A minibinder and its variants against an Aspergillus CENP-V/GFA protein

The target is a CENP-V/GFA domain-containing protein from Aspergillus, possibly just one domain of it. Its site combines hydrophobic strand and helix surfaces with loops bearing aromatic and charged side chains.

Target sequence: MSSSNSGSCLCGAVKYGLSDAPEVCYMCHCNSCQKVSGSAFTANCLYKRENLNIIQGHGVIKTYSDQATFSGQALERSFCDTCGSNLFLQSKLLGEMGMVAVPSGTIDDRTELRPKIEAWCQSRRSWLSGVEGTEQKEKQ

Starting binder, 84 residues: DLLREIARLAEESYLRLRDEFRRGRKSPNVSASVSFSEVDGEAMMTIDFYDNDADDPGRIVMQAFVLFRERDGRIVPLIVFAYQ

Co-folded model of the target and the binder:
């Protein structure tokens, strides 16, 4: 399997390269993830920041600093200002570890980007079942 | 051995994450539930954090996942966060 990949926003104004495989892919059912996606969950892949290269469209990337998390951690949500596609997720802790999270739906070859972790399963919408092969963690 | 290294890294990772979580709260009255599992042959620690002074103190306010990945003969912790 090739370790390199690429991705883009919906309109194509932002394009990025990924020079190596993700460290892990995961999905999250929490309320904020449902709101930001307009869907039942988010699916993200965690990459070393050094492996992410913005090829074009840096000037149309805008960032929303999400300060209202229950955890108290600010989450920087980068998106395309033209089409609204969510592109990168960053935080102080992720930055200290040299990592960035990328919504897998914007990655061109996502065939093998299988989530290994399913977070906030107690918020999973009732019409969904768990995903095969993931470590599922429910609220106790 | 390998289990001792994972145990040491798990304790170190937990303490770092607890301290970061406490720093983000007005109250230090926090607790955590820790569990261990395996994903695709890699050990994983899951931490659920609670704010005991919240209106709903039984509610998880942060989840963290630490994968213990073998790389070049050593174990490296990989931390994944799930925010709400």

The binder presents a helix and four strands, and each mutant is built on the template, meaning the best design so far. All structures and outcomes here are computed predictions, not measurements.

With p.Arg71Glu + p.Val80Leu, predicted affinity stays about where it was. In the fourth strand, Leu80 keeps target Tyr26 and adds target Leu46. Position 71, in the third, merely trades one like-charged target neighbour, Lys48, for another, Glu23.

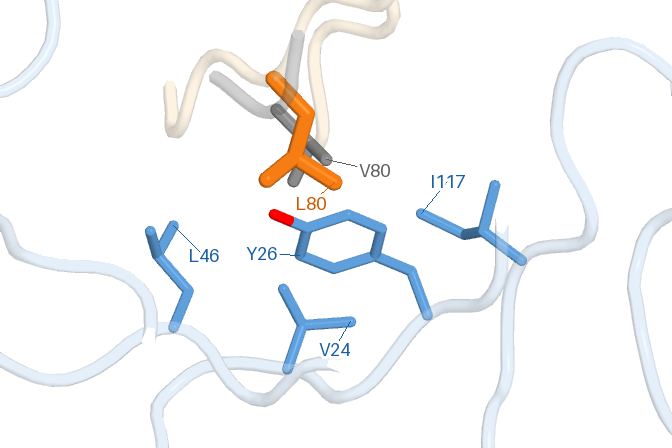
Binder p.Val80Leu, old side chain gray and new orange, with target Val24, Tyr26 and Leu46 in blue. The close-ups each come from a single predicted structure, whose polar contacts are dashed; the description keeps to bonds found in a majority of the models.

Under p.Glu20Ile + p.Arg71Gln, the modelled interface becomes neither stronger nor weaker. Both changes remove likely repulsions, from target Glu96 and Lys48 respectively. In the helix, Ile20 still meets target Leu93 but loses a backbone hydrogen bond to target Gln73.

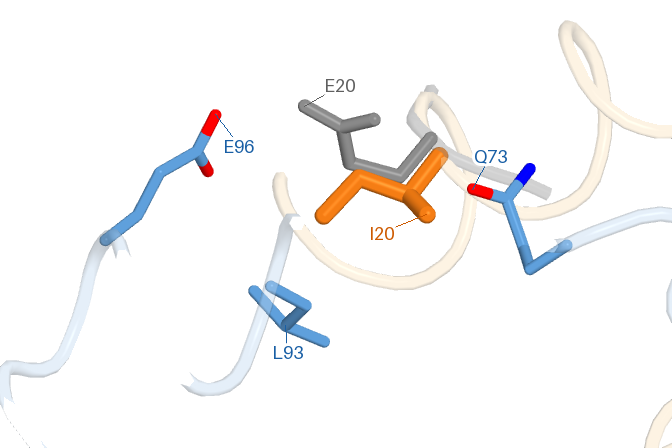
Binder p.Glu20Ile with target Gln73, Leu93 and Glu96.

In the p.Gln63Tyr mutant, predicted recognition is poorer than in the template. This third-strand glutamine hydrogen-bonds to the backbone of target Trp120. Tyrosine still touches that residue but bonds to the backbone of target Glu138 instead, apparently a poor exchange.

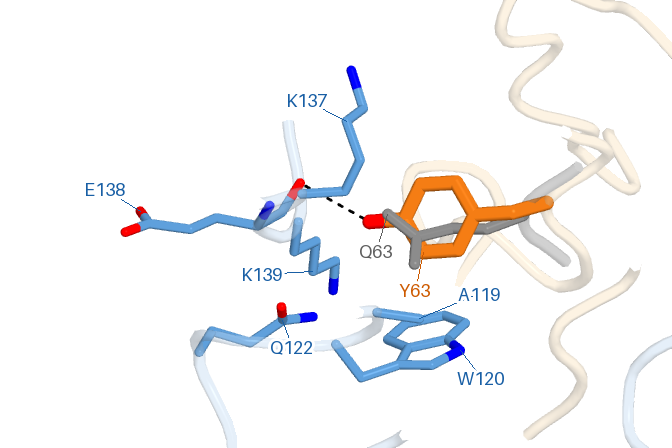
Binder p.Gln63Tyr with target Trp120, Lys137 and Glu138.

Against the target, p.Glu20Leu + p.Tyr83Phe is expected to perform on par with the template. Leu20 behaves like isoleucine, while Phe83, in the binder's tail, keeps target Gln73 and Leu75 without needing a hydroxyl.

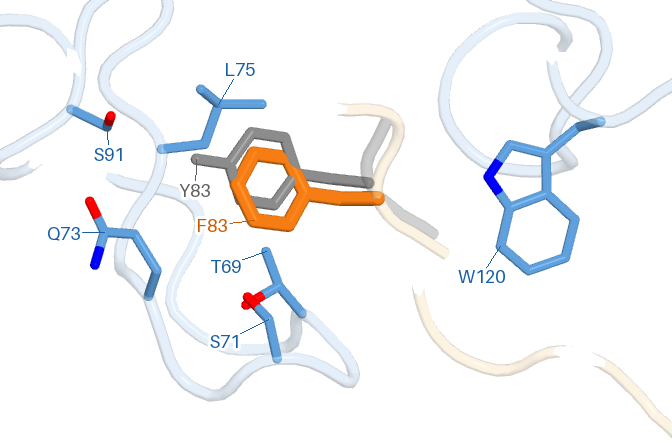
Binder p.Tyr83Phe with target Gln73 and Leu75.

With p.Met62Val, computed affinity is essentially unchanged. The shorter third-strand side chain rests on target Phe70 instead of Ser71, swapping one loop contact for another.

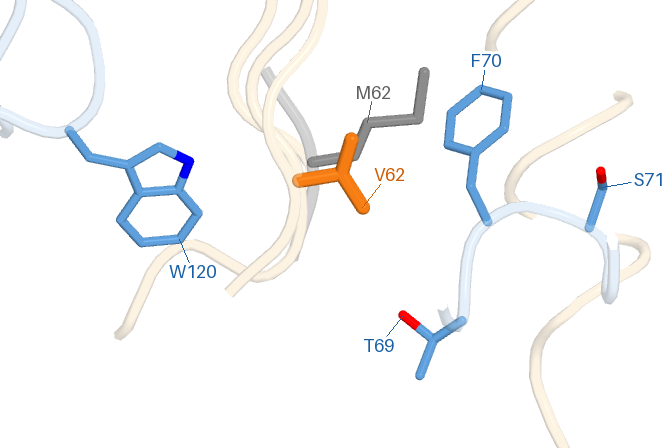
Binder p.Met62Val with target Phe70 and Ser71.

Under p.Glu20Phe, the predicted interface becomes stronger. Phenylalanine removes the negative charge near target Glu96, retains target Leu93, and now lies against target Gln73 while keeping its backbone bond there. Isoleucine and leucine also removed the charge, without gain in their paired mutants, so the ring's fit probably matters. This becomes the template.

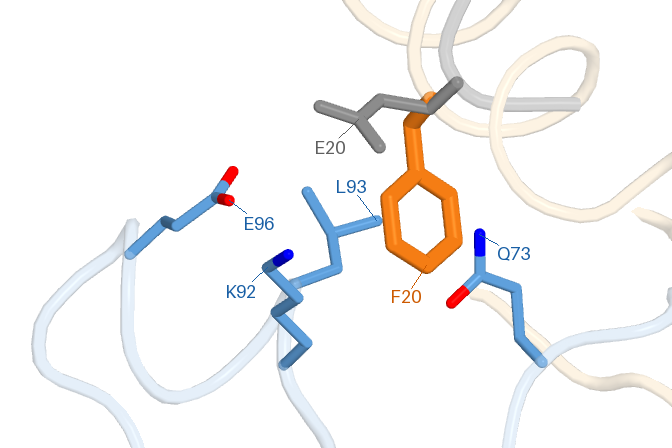
Binder p.Glu20Phe with target Gln73, Leu93 and Glu96.

In the p.Gly24Glu + p.Tyr83Phe mutant, modelled recognition roughly equals the template's. Glu24 gives the helix a salt bridge to target Lys92, but Phe83 lacks the hydrogen bond that tyrosine now makes to the backbone of target Ala74. Gain and loss may cancel.

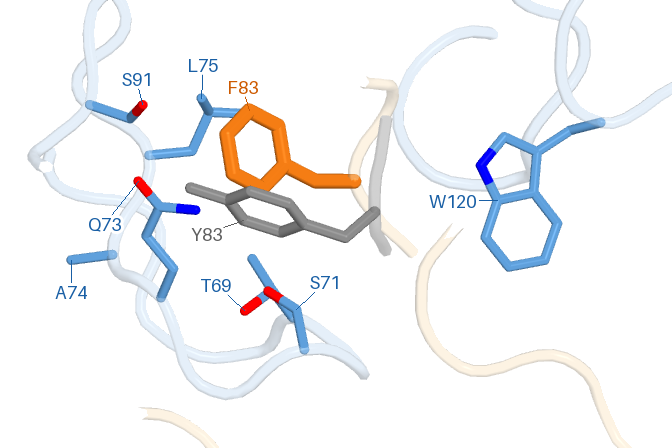
Binder p.Tyr83Phe with target Gln73, Ala74, Leu75 and Ser91.

Against the target, p.Leu67Tyr is predicted to perform worse than the template. This third-strand position leaves target Val24 for target Lys116 and Ile117, and binder Asp40 stops leaning on that lysine. The larger ring may crowd this edge.

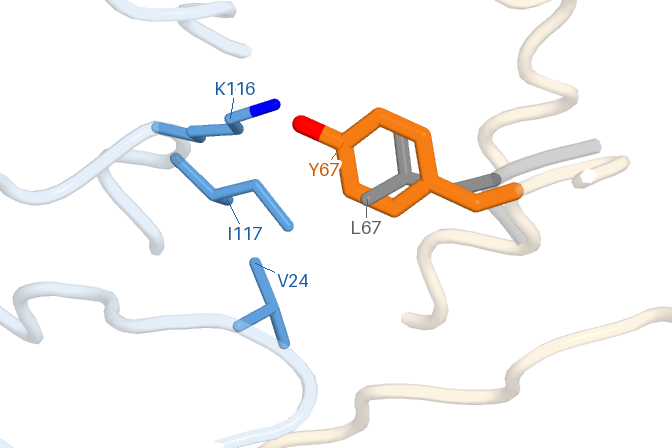
Binder p.Leu67Tyr with target Val24, Lys116 and Ile117.

With p.Ile79Tyr + p.Gln84Leu, predicted affinity falls. Position 79 touches target Met97 either way. At the binder's tip, leucine loses target Cys30 and cannot reproduce glutamine's hydrogen bond to the backbone of target Asn31. That is a plausible cause, although neither change is tested alone.

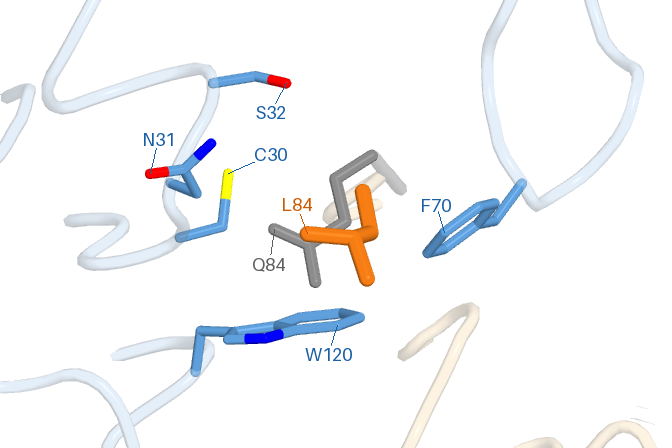
Binder p.Gln84Leu with target Cys30, Asn31, Phe70 and Trp120.

Under p.Arg23Lys, the computed interface keeps about the same strength. The helix arginine pairs with target Glu96 but also sits near the positive target Lys92. Lysine gives up both attraction and repulsion, and only grazes target Gln73.

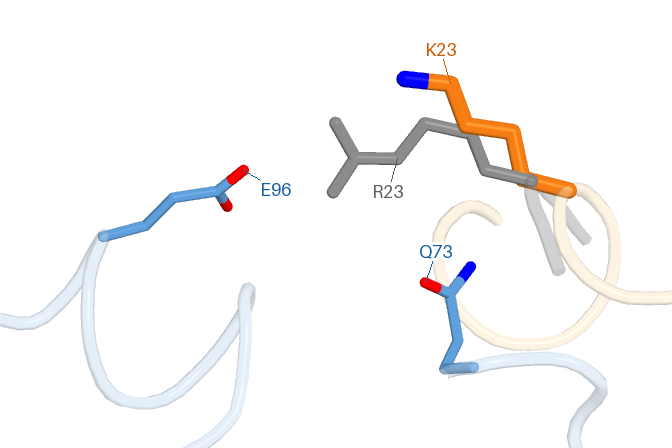
Binder p.Arg23Lys with target Gln73 and Glu96.

In the p.Phe20Pro + p.Ile79Thr mutant, recognition is predicted to be poorer. Thr79 still reaches target Met97, but Pro20 loses target Leu93 and the bond to target Gln73. Proline may also distort the helix, which would fit binder Arg25 losing its hydrogen bonds to target Phe70 and Ser71.

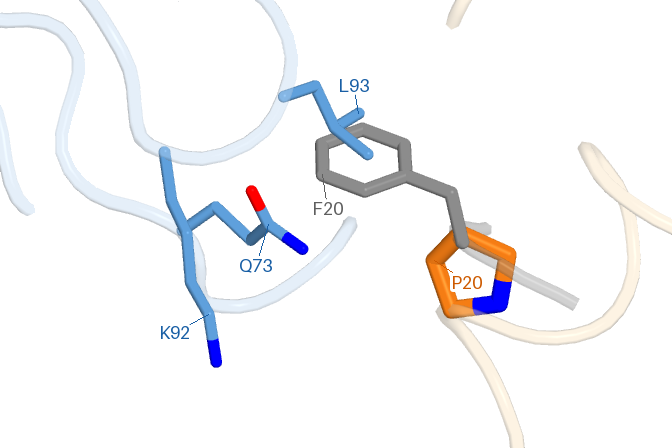
Binder p.Phe20Pro with target Gln73, Lys92 and Leu93.

Against the target, p.Arg23Glu + p.Leu78Ile is expected to outperform the template. Binder Glu23 gives up target Glu96 but turns the repulsion from target Lys92 into a salt bridge. Ile78, in the fourth strand, meets target Glu23 and Val24 as leucine did. The charge reversal is a tempting explanation, but it is not isolated. Both changes are carried forward.

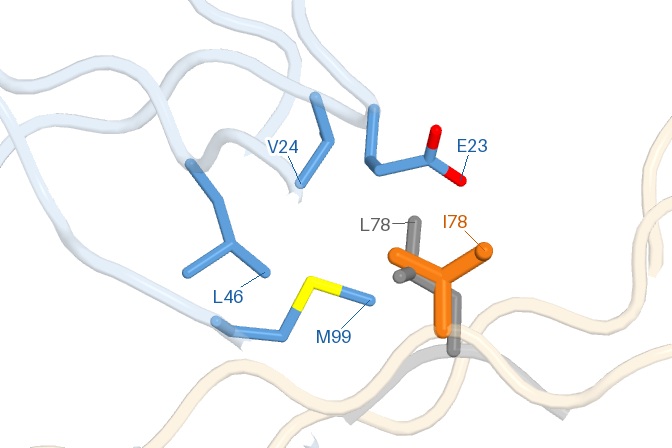
Binder p.Leu78Ile with target Glu23 and Val24.

With p.Gly58Asp + p.Val80Ile, modelled affinity holds level. Loop position 58 has no lasting target contact in either form. Ile80 keeps target Tyr26 and exchanges target Ile117 for Val24, one hydrophobic partner for another.

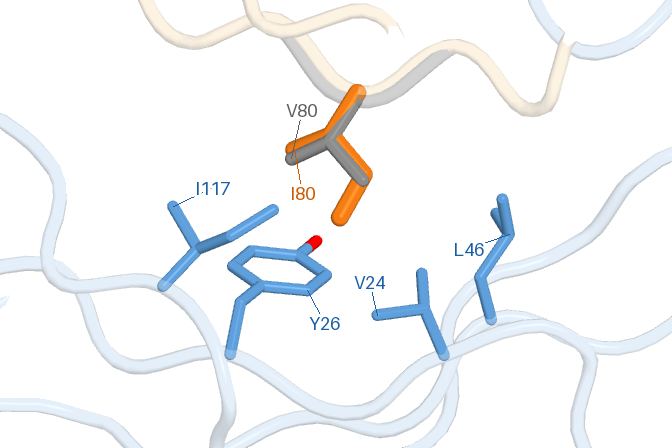
Binder p.Val80Ile with target Val24, Tyr26 and Ile117.

Under p.Phe21Val + p.Ser33Asp, the interface is predicted to strengthen. Helix position 21 only brushes target Ser71 before and after. In the first strand, Asp33 forms a salt bridge with target Lys137, which serine hardly reached, although binder Asp48 loses its own bridge to that lysine. Both changes enter the template.

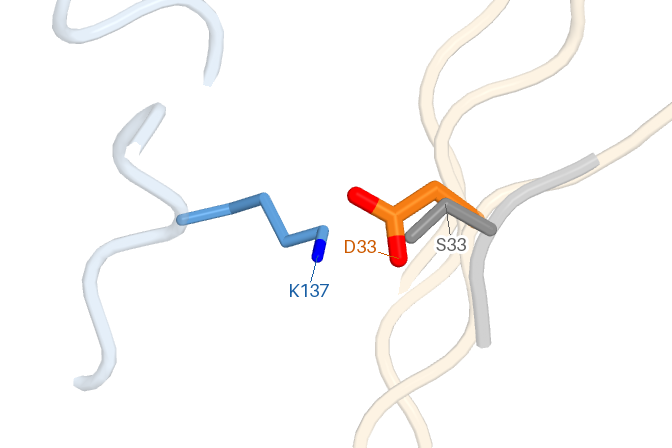
Binder p.Ser33Asp with target Lys137.

In the p.Val61Ala mutant, computed recognition is much like the template's. Alanine keeps this third-strand position against target Phe70, and losing a backbone hydrogen bond to target Ser71 has no evident cost.

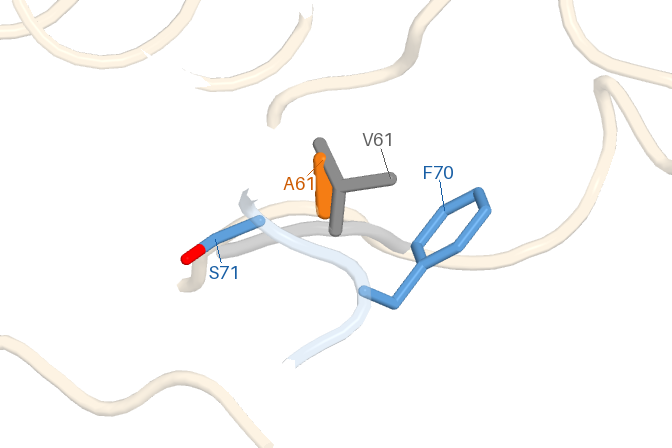
Binder p.Val61Ala with target Phe70 and Ser71.

Against the target, p.Phe81Pro is predicted to match the template. Proline often disrupts strands, yet here it keeps target Leu93 and Leu94 while losing Met97. New hydrogen bonds from binder Ala82 and Tyr83, to target Trp120 and Ser91 respectively, may compensate.

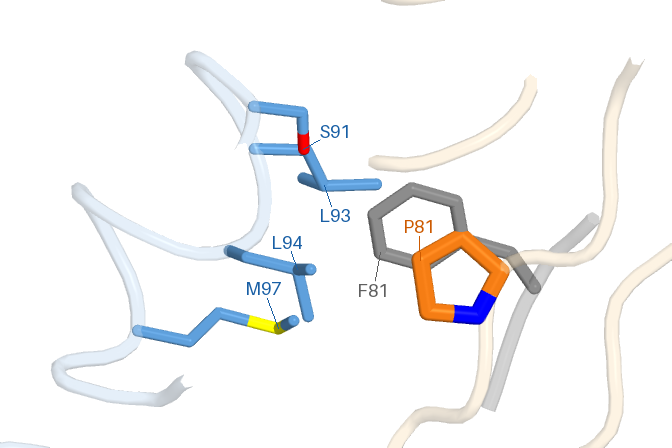
Binder p.Phe81Pro with target Leu93, Leu94 and Met97.

With p.Val61Glu + p.Arg71Lys, expected affinity drops. Glu61 puts a charge against target Phe70 and loses the backbone bond to target Ser71, while Lys71 lacks arginine's current salt bridge to target Glu23. Since Ala61 shed the same backbone bond harmlessly, the misplaced charge or missing bridge seems the likelier cause.

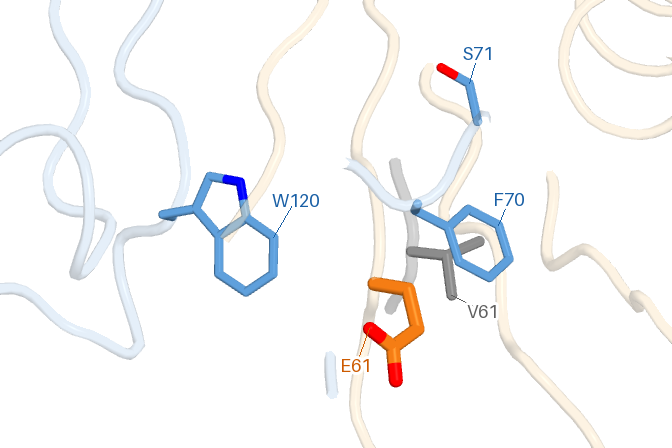
Binder p.Val61Glu with target Phe70, Ser71 and Trp120.

Under p.Phe65His + p.Gln84Tyr, the modelled interface weakens. His65, in the third strand, retains target Ile117 and Ala119 but loses Glu135 and Lys137. Tyr84 keeps only target Cys30, abandoning target Trp120 and the hydrogen bonds to target Asn31 and Phe70. Either change could be responsible.

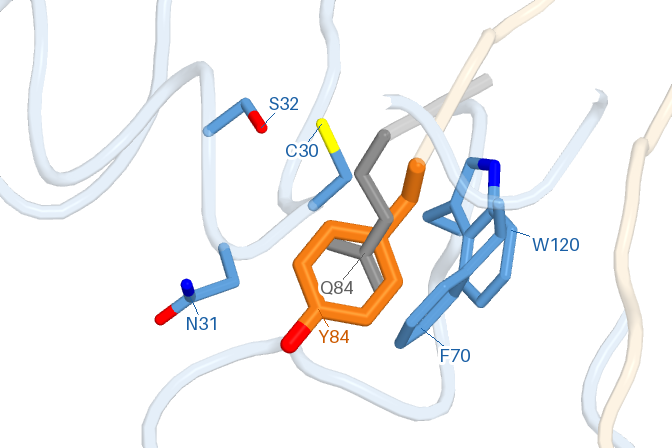
Binder p.Gln84Tyr with target Cys30, Asn31, Phe70 and Trp120.

In the p.Asp33Ser mutant, predicted recognition about equals that of the template, which is retained. Position 33 loses its bridge to target Lys137, and binder Asp48 resumes the pairing. The two aspartates therefore seem interchangeable, suggesting that Val21 contributed to the earlier gain, though its contacts do not explain how.

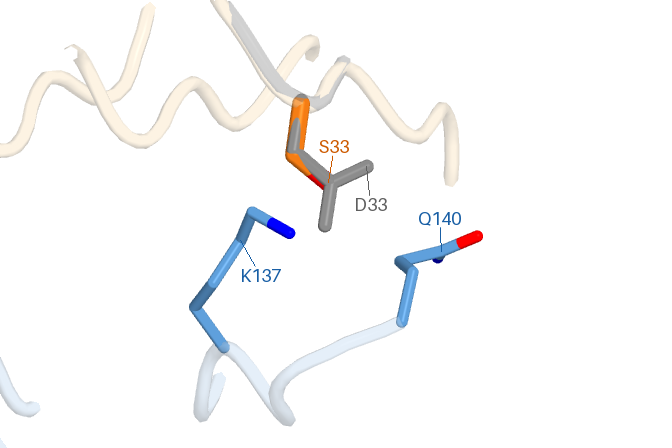
Binder p.Asp33Ser with target Lys137 and Gln140.

The best design in this ranked series carries p.Glu20Phe + p.Phe21Val + p.Arg23Glu + p.Ser33Asp + p.Leu78Ile. It is predicted to perform far better than the start, and its interface is modelled with confidence.

Final binder: DLLREIARLAEESYLRLRDFVREGRKSPNVSADVSFSEVDGEAMMTIDFYDNDADDPGRIVMQAFVLFRERDGRIVPIIVFAYQ

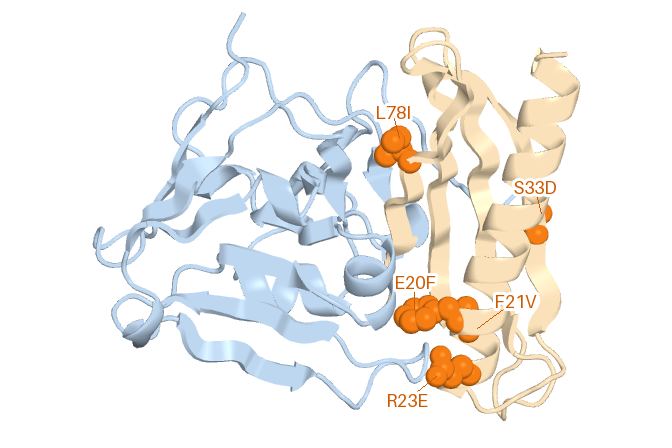
The final complex, with the target pale blue, the binder pale orange and side chains differing from the start as orange spheres.

On the binder's helix, the predictions favor an aromatic ring at position 20 against target Gln73 and Leu93, the only gain traced to a change made alone. They also favor an acid at 23 facing target Lys92, tested together with Ile78, and probably valine at 21. On the sheet and tail, they favor keeping Gln63 and Gln84 to hydrogen-bond with the target's backbone, Phe65 over target Ile117 and Ala119, and an aspartate at 33 or 48 for target Lys137. Aliphatic side chains at 78 and 80 suit the patch around target Val24 and Tyr26.

The predictions argue against tyrosine at binder position 63 or 67. Less certainly, because the evidence comes from paired changes, they disfavor proline at 20, an acid at 61, histidine at 65, lysine at 71, and replacing Ile79 or Gln84.